User: How does a nanobody grip a site where nonpolar side chains lie among charged residues and exposed backbone groups? The target is a DUF234 domain-containing protein from Atopobiaceae.

Target: MFEDACRQWFLWEVREGRLDVPPLEVGRWWGTNPVERCEEEIDIVLSRVDGELILGECKWNNRSVDANVLGVLKRRAELLPGGRDTQLFLFSKSGFERECRERALADGNVRLVDVGEML

Starting nanobody: QVQLQESGGGLVQAGGSLRLSCAASGSILRIIAMGWYRQAPGKQRELLASINIGGNTYYADSVKDRFTISRDNAKNTVYLQINSLKPEDTAVYYCNSLVLFEDGRYGQYWGQGTQVTVSS

In silico complex, binder last:
Amino acid sequence: MFEDACRQWFLWEVREGRLDVPPLEVGRWWGTNPVERCEEEIDIVLSRVDGELILGECKWNNRSVDANVLGVLKRRAELLPGGRDTQLFLFSKSGFERECRERALADGNVRLVDVGEML
Amino acid sequence: QVQLQESGGGLVQAGGSLRLSCAASGSILRIIAMGWYRQAPGKQRELLASINIGGNTYYADSVKDRFTISRDNAKNTVYLQINSLKPEDTAVYYCNSLVLFEDGRYGQYWGQGTQVTVSS
């Protein structure tokens, strides 16, 4: 449910011209990582018309999102063909810890979105 | 739901070349990107090259002067030309594909791998 709201917010922002990212399709990804023998998922996958990807992770809980969540999303992006150097989004109900915000600002390819901003 | 079939591996002398192929089959709306990885015994699997639906390519620094990725969209097939092979290129080579299904889901799939062995 929160993931669906995040996807709808993304589509809305593109339609309103606040995101310069016309999507081909917005969806989610589930897969198996045969190297680590575990399930992997990415909550939001958007393929742009030029073939570049945008990836997102949605956190609906009572804890601020820490830098580890960003690190995991980056690792998953590197496992995808075409996922290198993508734009990343983190969505949070309960905000972001200082280190996560600082890392996202320094990286330049990460956008942090609080649920209050989506409303 | 999707299968990737690699071929073209084998035993080759140092300095030689191989052309690897990876054909995707199954219920696929669109292939978003395909890539080649390799894994030597005791080492981590590494991305070598990828090509996306827009035709953009990526090469790892270790191979970018010797390897060339290409695709045939009509056959849902990606190729990796690997030239000037060295013994350190010996590994299992894996194909990976990010696909979009008609219901809007994305899936990532790995092939079973093809062995490349380079003798001196």
């Amino acid at each position: 449910m929160f993931e669906d709201a995040c996807r709808q917010w993304f589509l809305w922002e593109v339609r309103e011209g606040r995101l310069d990212v016309p999507p081909l399709e917005v969806g989610r990804w589930w897969g198996t990582n045969p190297v680590e023998r575990c399930e992997e998922e990415i909550d939001i996958v958007l393929s742009r018309v030029d073939g570049e990807l945008i990836l997102g992770e949605c956190k609906w809980n009572n804890r601020s999102v820490d830098a580890n969540v960003l690190g995991v999303l980056k690792r998953r992006a590197e496992l995808l063909p075409g996922g290198r150097d993508t734009q990343l989004f983190l969505f949070s109900k309960s905000g972001f810890e200082r280190e996560c915000r600082e890392r996202a600002l320094a990286d330049g390819n990460v956008r942090l979105v609080d649920v209050g901003e989506m409303l | 739901q999707v299968q990737l079939q690699e071929s073209g591996g084998g035993l080759v002398q140092a300095g030689g070349s191989l052309r690897l192929s990876c054909a995707a089959s199954g219920s696929i709306l669109r292939i978003i990107a395909m890539g080649w990885y390799r894994q030597a015994p005791g080492k981590q699997r590494e991305l070598l090259a990828s090509i996306n639906i827009g035709g953009n390519t990526y090469y790892a620094d270790s191979v970018k002067d010797r390897f060339t990725i290409s695709r045939d969209n009509a056959k849902n097939t990606v190729y990796l030309q690997i030239n000037s092979l060295k013994p350190e290129d010996t590994a299992v080579y894996y194909c990976n594909s990010l696909v979009l299904f008609e219901d809007g889901r994305y899936g990532q799939y790995w092939g079973q791998g093809t062995q490349v062995t380079v003798s001196s």

Reply: It has to cover the nonpolar surface while giving partners to polar groups that lose their water. All structures and binding effects here are computed, not measured. Numbering is sequential along each chain, not by an antibody scheme, and each variant is compared with the baseline, the best design so far.

User: What does Asn56Ala do in CDR2?

Reply: The predicted effect is neutral, so the baseline stays. Asn56 hydrogen-bonds to target Glu52 and the backbone of target Asp50, whereas alanine makes no lasting contact. Those bonds apparently add little net benefit.

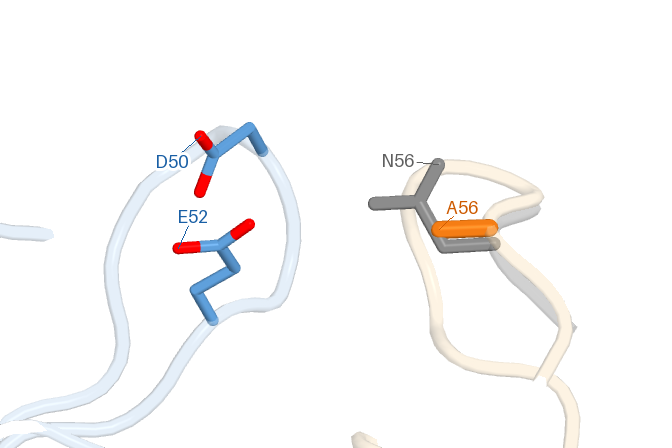
Asn56Ala, with the old side chain gray, the new one orange, and target Asp50 and Glu52 blue. Only one of the repeated predictions is pictured each time, with dashes for its possible hydrogen bonds; the text goes by what most predictions agree on, which may be fewer bonds.

User: And Ala33Arg/Leu98Ile, in CDR1 and CDR3?

Reply: This variant is predicted to bind worse and is dropped. Both original residues rest against target Pro81, and Leu98 also meets target Leu53. The variant has no reliable placement. A bulky charge or altered branching could disturb this nonpolar patch, but their effects cannot be separated.

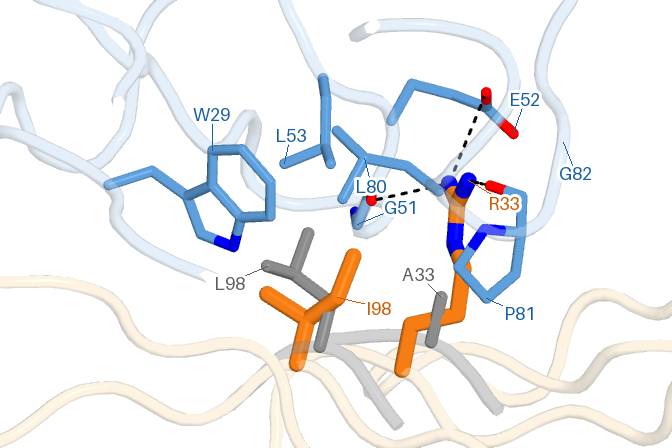
Ala33Arg/Leu98Ile near target Leu53 and Pro81.

User: What about Asn56Arg?

Reply: It is predicted to bind far more tightly and becomes the baseline. Arginine replaces asparagine's hydrogen bonds with packing and a salt bridge at target Glu52, plus a bond to the backbone of target Arg84. Since alanine changes little, the gain probably comes from added reach and positive charge.

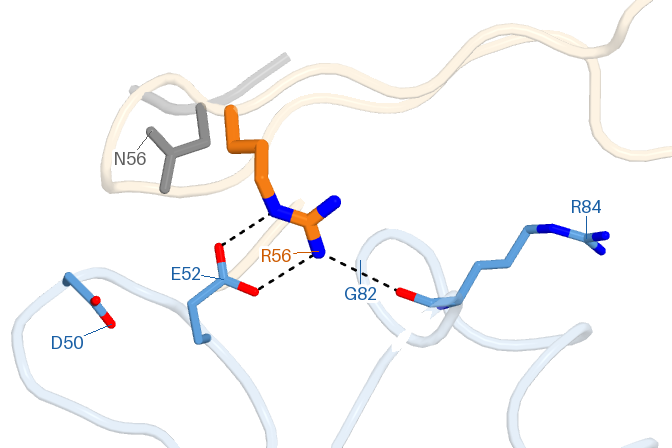
Asn56Arg with target Glu52 and Arg84.

User: How does Leu98Tyr/Gly104Ala fare in CDR3?

Reply: It underperforms badly in silico and is discarded. In the baseline, Leu98 contacts target Leu53 and Leu80, while Gly104 grazes target Val26 and Gly27. The new pose is uncertain, so a buried hydroxyl or a constrained loop are only possible causes.

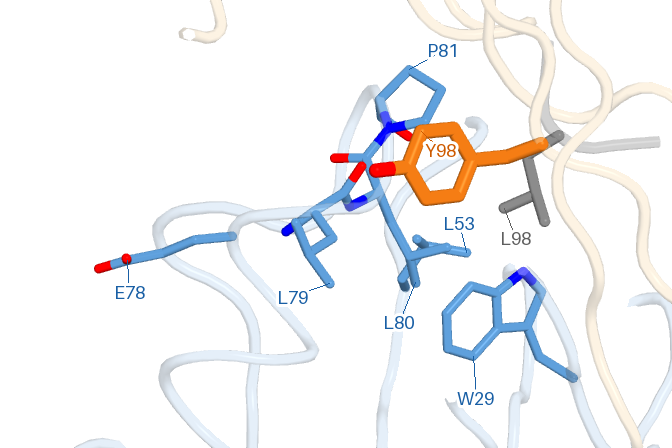
Leu98Tyr laid onto the earlier pose, near target Leu53 and Leu80.

User: What happens with Tyr106Phe, also in CDR3?

Reply: Predicted binding is about the same, and tyrosine stays. Phenylalanine still lies against target Trp29, Val45 and Ser47, but lacks tyrosine's hydrogen bonds to target Glu25, Arg28 and Ser47. The ring seems to matter more than the hydroxyl.

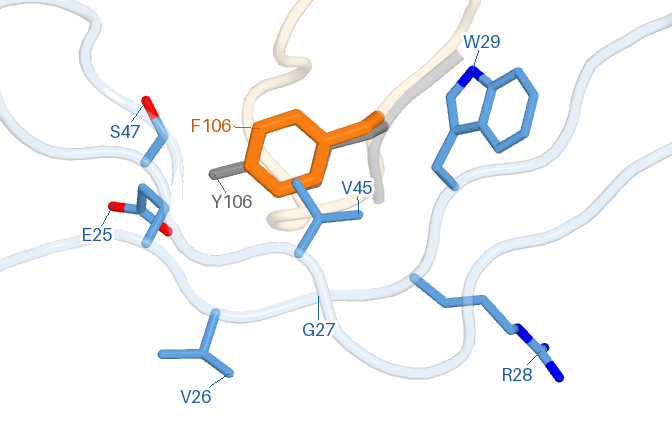
Tyr106Phe beside target Trp29, Val45 and Ser47.

User: And Tyr106Glu?

Reply: The predicted effect is strongly negative, so it is rejected. No dependable pose emerges. Glutamate removes the ring that covers target Trp29 and Val45, and may put an unwelcome charge near target Glu25.

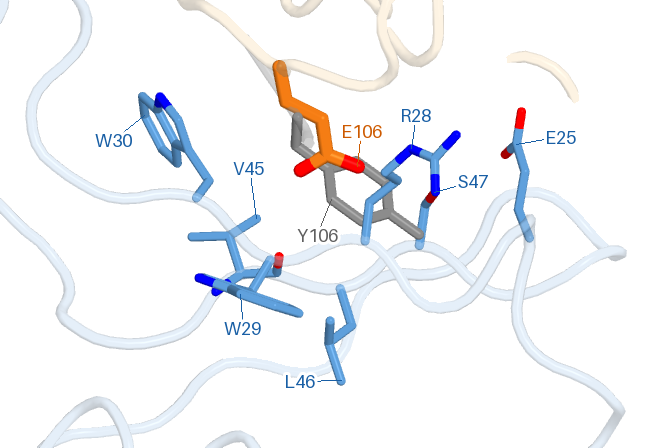
Tyr106Glu with target Glu25, Trp29 and Val45.

User: What about Tyr106Gln?

Reply: It too is predicted to bind far worse, leaving the baseline unchanged. Its placement is also unresolved. Glutamine is neutral, so charge alone is unlikely to explain glutamate's result; lost aromatic packing fits all three substitutions.

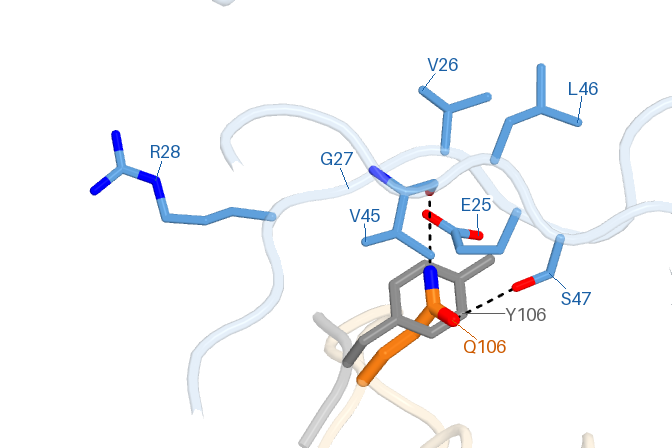
Tyr106Gln near target Val45 and Ser47.

User: What does Leu29Phe/Asn52Thr do across CDR1 and CDR2?

Reply: It is inferior by the score and is set aside. Phe29 brushes target Glu25, where leucine has no stable contact. Thr52 stays against target Gly51 but trades asparagine's hydrogen bond with target Glu52 for one to target Asp50's backbone. Binder Arg56 also loses its backbone bond to target Arg84. The rearranged bonding may be costly, though neither substitution is isolated.

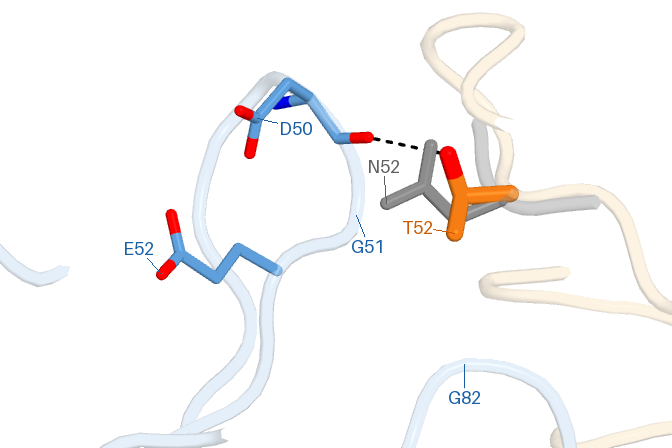
Asn52Thr with target Asp50, Gly51 and Glu52.

User: And Leu98Ala alone?

Reply: It is predicted to bind much more weakly, so leucine stays. The pose is unreliable, but a methyl group probably cannot fill the space leucine occupies against target Leu53 and Leu80.

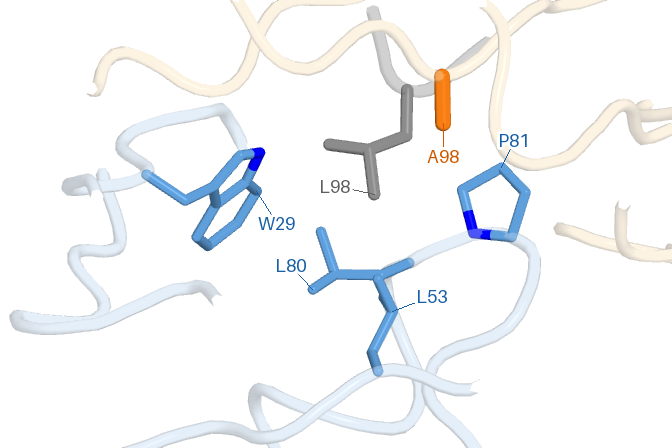
Leu98Ala near target Leu53 and Leu80.

User: How about Leu100Val/Gln108Leu in CDR3?

Reply: This variant outperforms the baseline in silico, and both substitutions carry forward. Val100 keeps leucine's contact with target Glu25. Leu108 retains glutamine's contacts with target Trp29 and Leu80 and adds Pro81. Greater nonpolar coverage plausibly outweighs losses elsewhere: binder Tyr37 and Arg56 give up hydrogen bonds to the target backbone, and binder Arg45 leaves target Pro34.

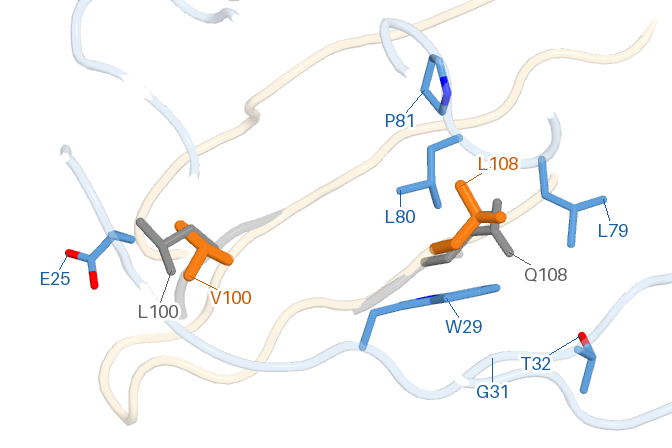
Leu100Val/Gln108Leu with target Glu25, Trp29, Leu80 and Pro81.

User: What follows from Asn96Ser/Leu108Tyr in that loop?

Reply: It is far inferior by the score and is not kept. Ser96 only skims target Pro81, which asparagine rests against, and Tyr108 loses leucine's contact with target Trp29. Binder Tyr37 regains its hydrogen bond, but binder Arg30, Leu98 and Val100 each shed packing, suggesting a poorer overall fit.

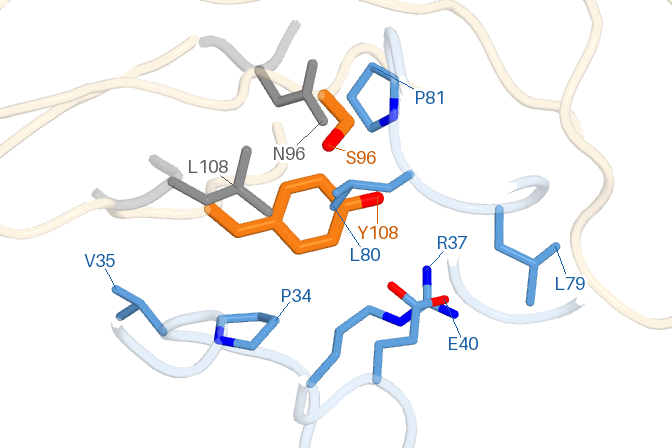
Asn96Ser/Leu108Tyr near target Leu79, Leu80 and Pro81.

User: And Ser50Asp/Leu98Phe, in CDR2 and CDR3?

Reply: The predicted effect is positive, making this the baseline. Where serine makes only glancing contact, binder Asp50 sits against target Pro81 and hydrogen-bonds to target Gly82's backbone. Phe98 keeps leucine's contacts with target Leu53, Leu80 and Pro81 and adds Trp29 and Val45, apparently filling the pocket more fully. Binder Arg30 and Gly54 gain bonds to the target backbone, while binder Asn52 loses one. Either substitution could drive the gain.

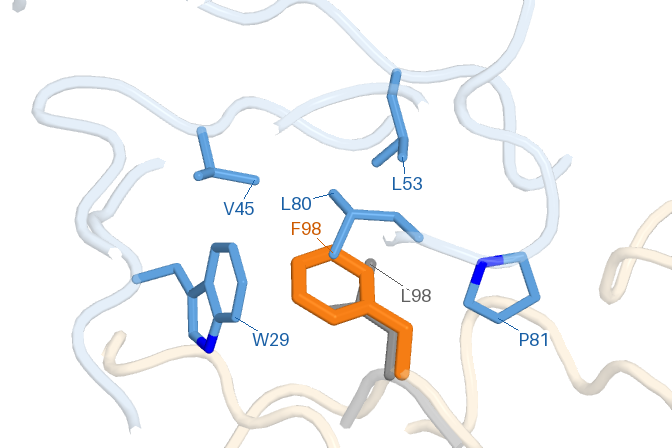
Leu98Phe among target Trp29, Val45, Leu53, Leu80 and Pro81.

User: What does Tyr58Ile/Gly104Ser do in those same loops?

Reply: It performs about equally in silico, so the baseline holds. Ile58 contacts target Arg84 as tyrosine does, and Ser104, like glycine, only brushes the strand around target Gly27. Both positions seem to allow some variation.

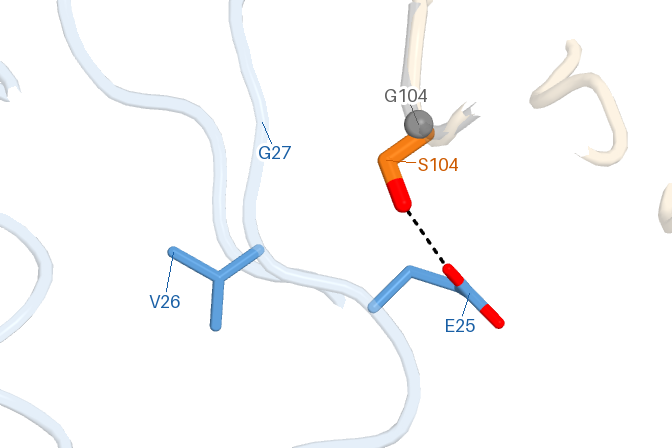
Gly104Ser beside target Glu25, Val26 and Gly27.

User: What about Arg56Pro/Phe98Tyr?

Reply: It is predicted to bind far worse and is dropped. No trustworthy pose is available. Proline cannot preserve the salt bridge to target Glu52, and tyrosine would bring a hydroxyl into phenylalanine's nonpolar pocket. Both Tyr98 variants fare poorly, but each carries another substitution.

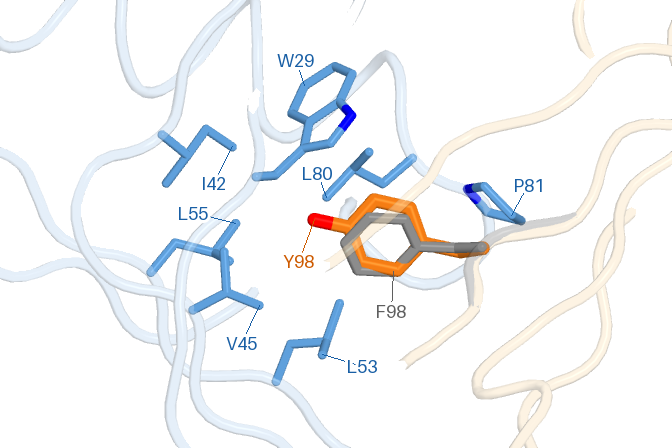
Phe98Tyr laid onto the earlier pose, among target Trp29, Val45 and Leu53.

User: And Asn52Phe?

Reply: It underperforms in silico, so asparagine stays. The ring keeps contact with target Gly51 and reaches Pro81 and Gly82, but forfeits the hydrogen bond to target Glu52. Binder Arg30, Ile32 and Asp50 also lose contacts, suggesting that its bulk unsettles the surrounding interface.

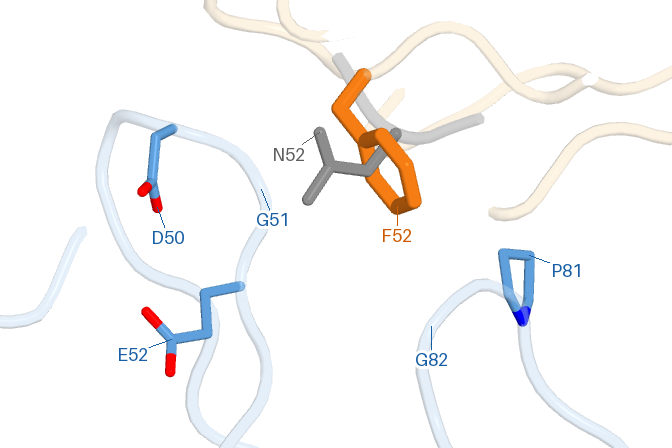
Asn52Phe with target Gly51, Glu52, Pro81 and Gly82.

User: How does Arg105Glu/Leu108Pro fare in CDR3?

Reply: The predicted effect is strongly negative, and neither is adopted. In the baseline, Arg105 hardly meets target Arg28, while Leu108 covers target Trp29 and Pro81. The variant cannot be placed reliably. Proline may sacrifice packing and distort the backbone, though the charge reversal could contribute.

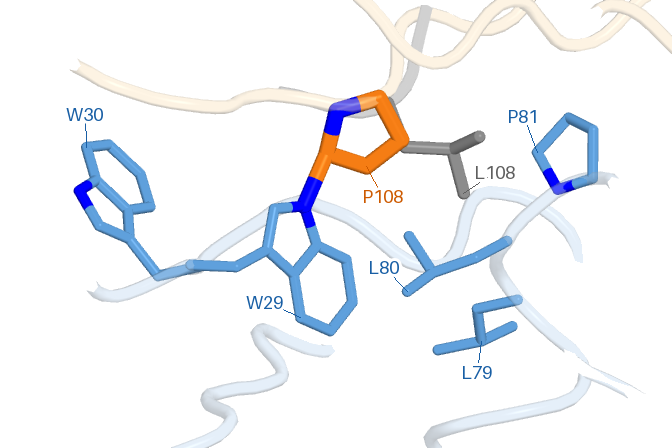
Leu108Pro near target Trp29 and Pro81.

User: What happens with Asn52His/Leu108Ile?

Reply: It is predicted to bind much more weakly and is rejected. His52 hydrogen-bonds to target Gly51's backbone instead of target Glu52. Ile108 keeps leucine's contacts and adds target Leu80. Binder Asp50 trades packing against target Pro81 for a salt bridge with target Arg84, and binder Arg30 and Ile32 lose contacts. These mixed changes do not explain so large a drop.

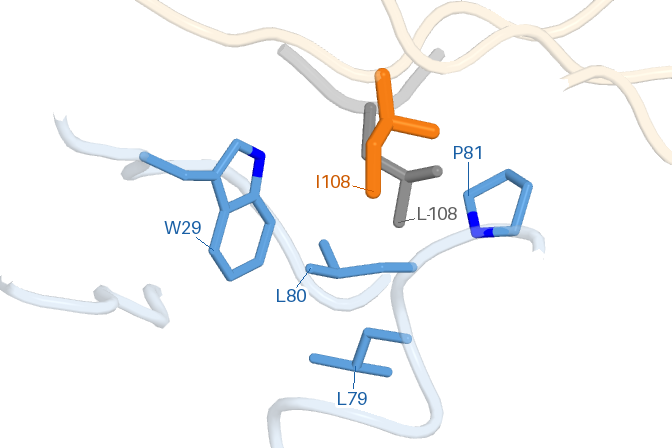
Leu108Ile with target Trp29, Leu80 and Pro81.

User: And Ile32Leu/Tyr106Phe, in CDR1 and CDR3?

Reply: Predicted binding is essentially unchanged, and the baseline stands. Leu32 contacts target Ser47 in place of isoleucine's partners, target Gly51 and Leu53. Phe106 loses the hydrogen bonds and its contacts with target Arg28 and Trp29 but still covers Val45 and Ser47, again suggesting a dispensable hydroxyl.

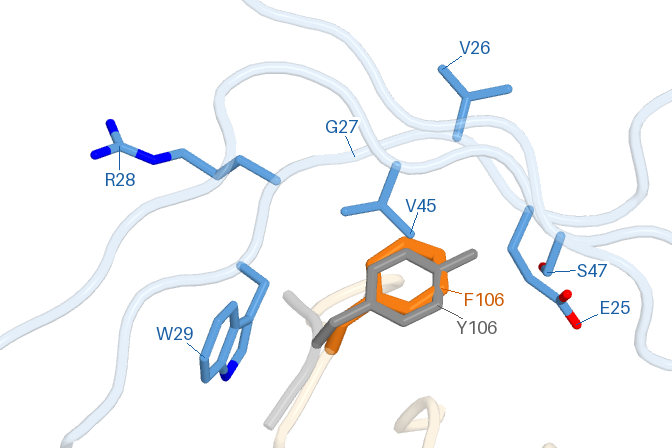
Tyr106Phe near target Gly27, Val45 and Ser47.

User: Which design is best overall, and what does this target want?

Reply: The design carrying Ser50Asp/Asn56Arg/Leu98Phe/Leu100Val/Gln108Leu is predicted to bind far better than the start, with a confidently modelled interface.

Final nanobody: QVQLQESGGGLVQAGGSLRLSCAASGSILRIIAMGWYRQAPGKQRELLADINIGGRTYYADSVKDRFTISRDNAKNTVYLQINSLKPEDTAVYYCNSFVVFEDGRYGLYWGQGTQVTVSS

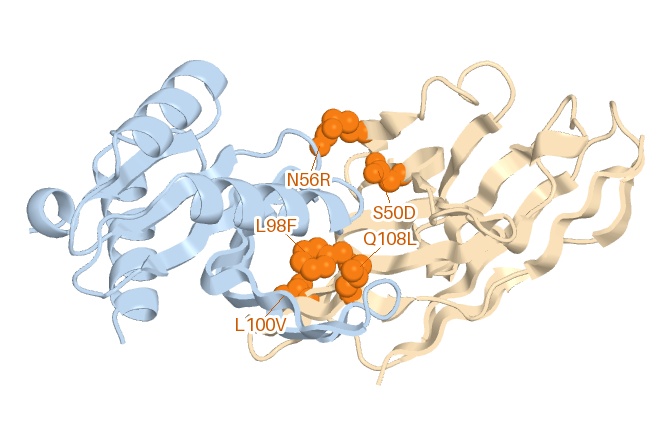
The final complex, with the target pale blue, the binder pale orange and the substituted side chains as orange spheres.

The predictions favor a hydrophobic CDR3 core over target Trp29, Val45, Leu53, Leu80 and Pro81: a large nonpolar side chain such as phenylalanine at binder position 98, an aromatic ring at 106 and leucine at 108. At the polar rim, they favor binder Arg56 and a compact Asn52 engaging target Glu52, with binder Asp50 meeting the backbone of target Gly82. Support for binder Asp50, Phe98, Val100 and Leu108 comes from paired substitutions.

In the binder, the predictions disfavor shrinking position 98, replacing the ring at 106 with a flexible polar chain, and adding bulk at 52. Less certainly, they argue against tyrosine at 98 or 108 and proline at 56 or 108.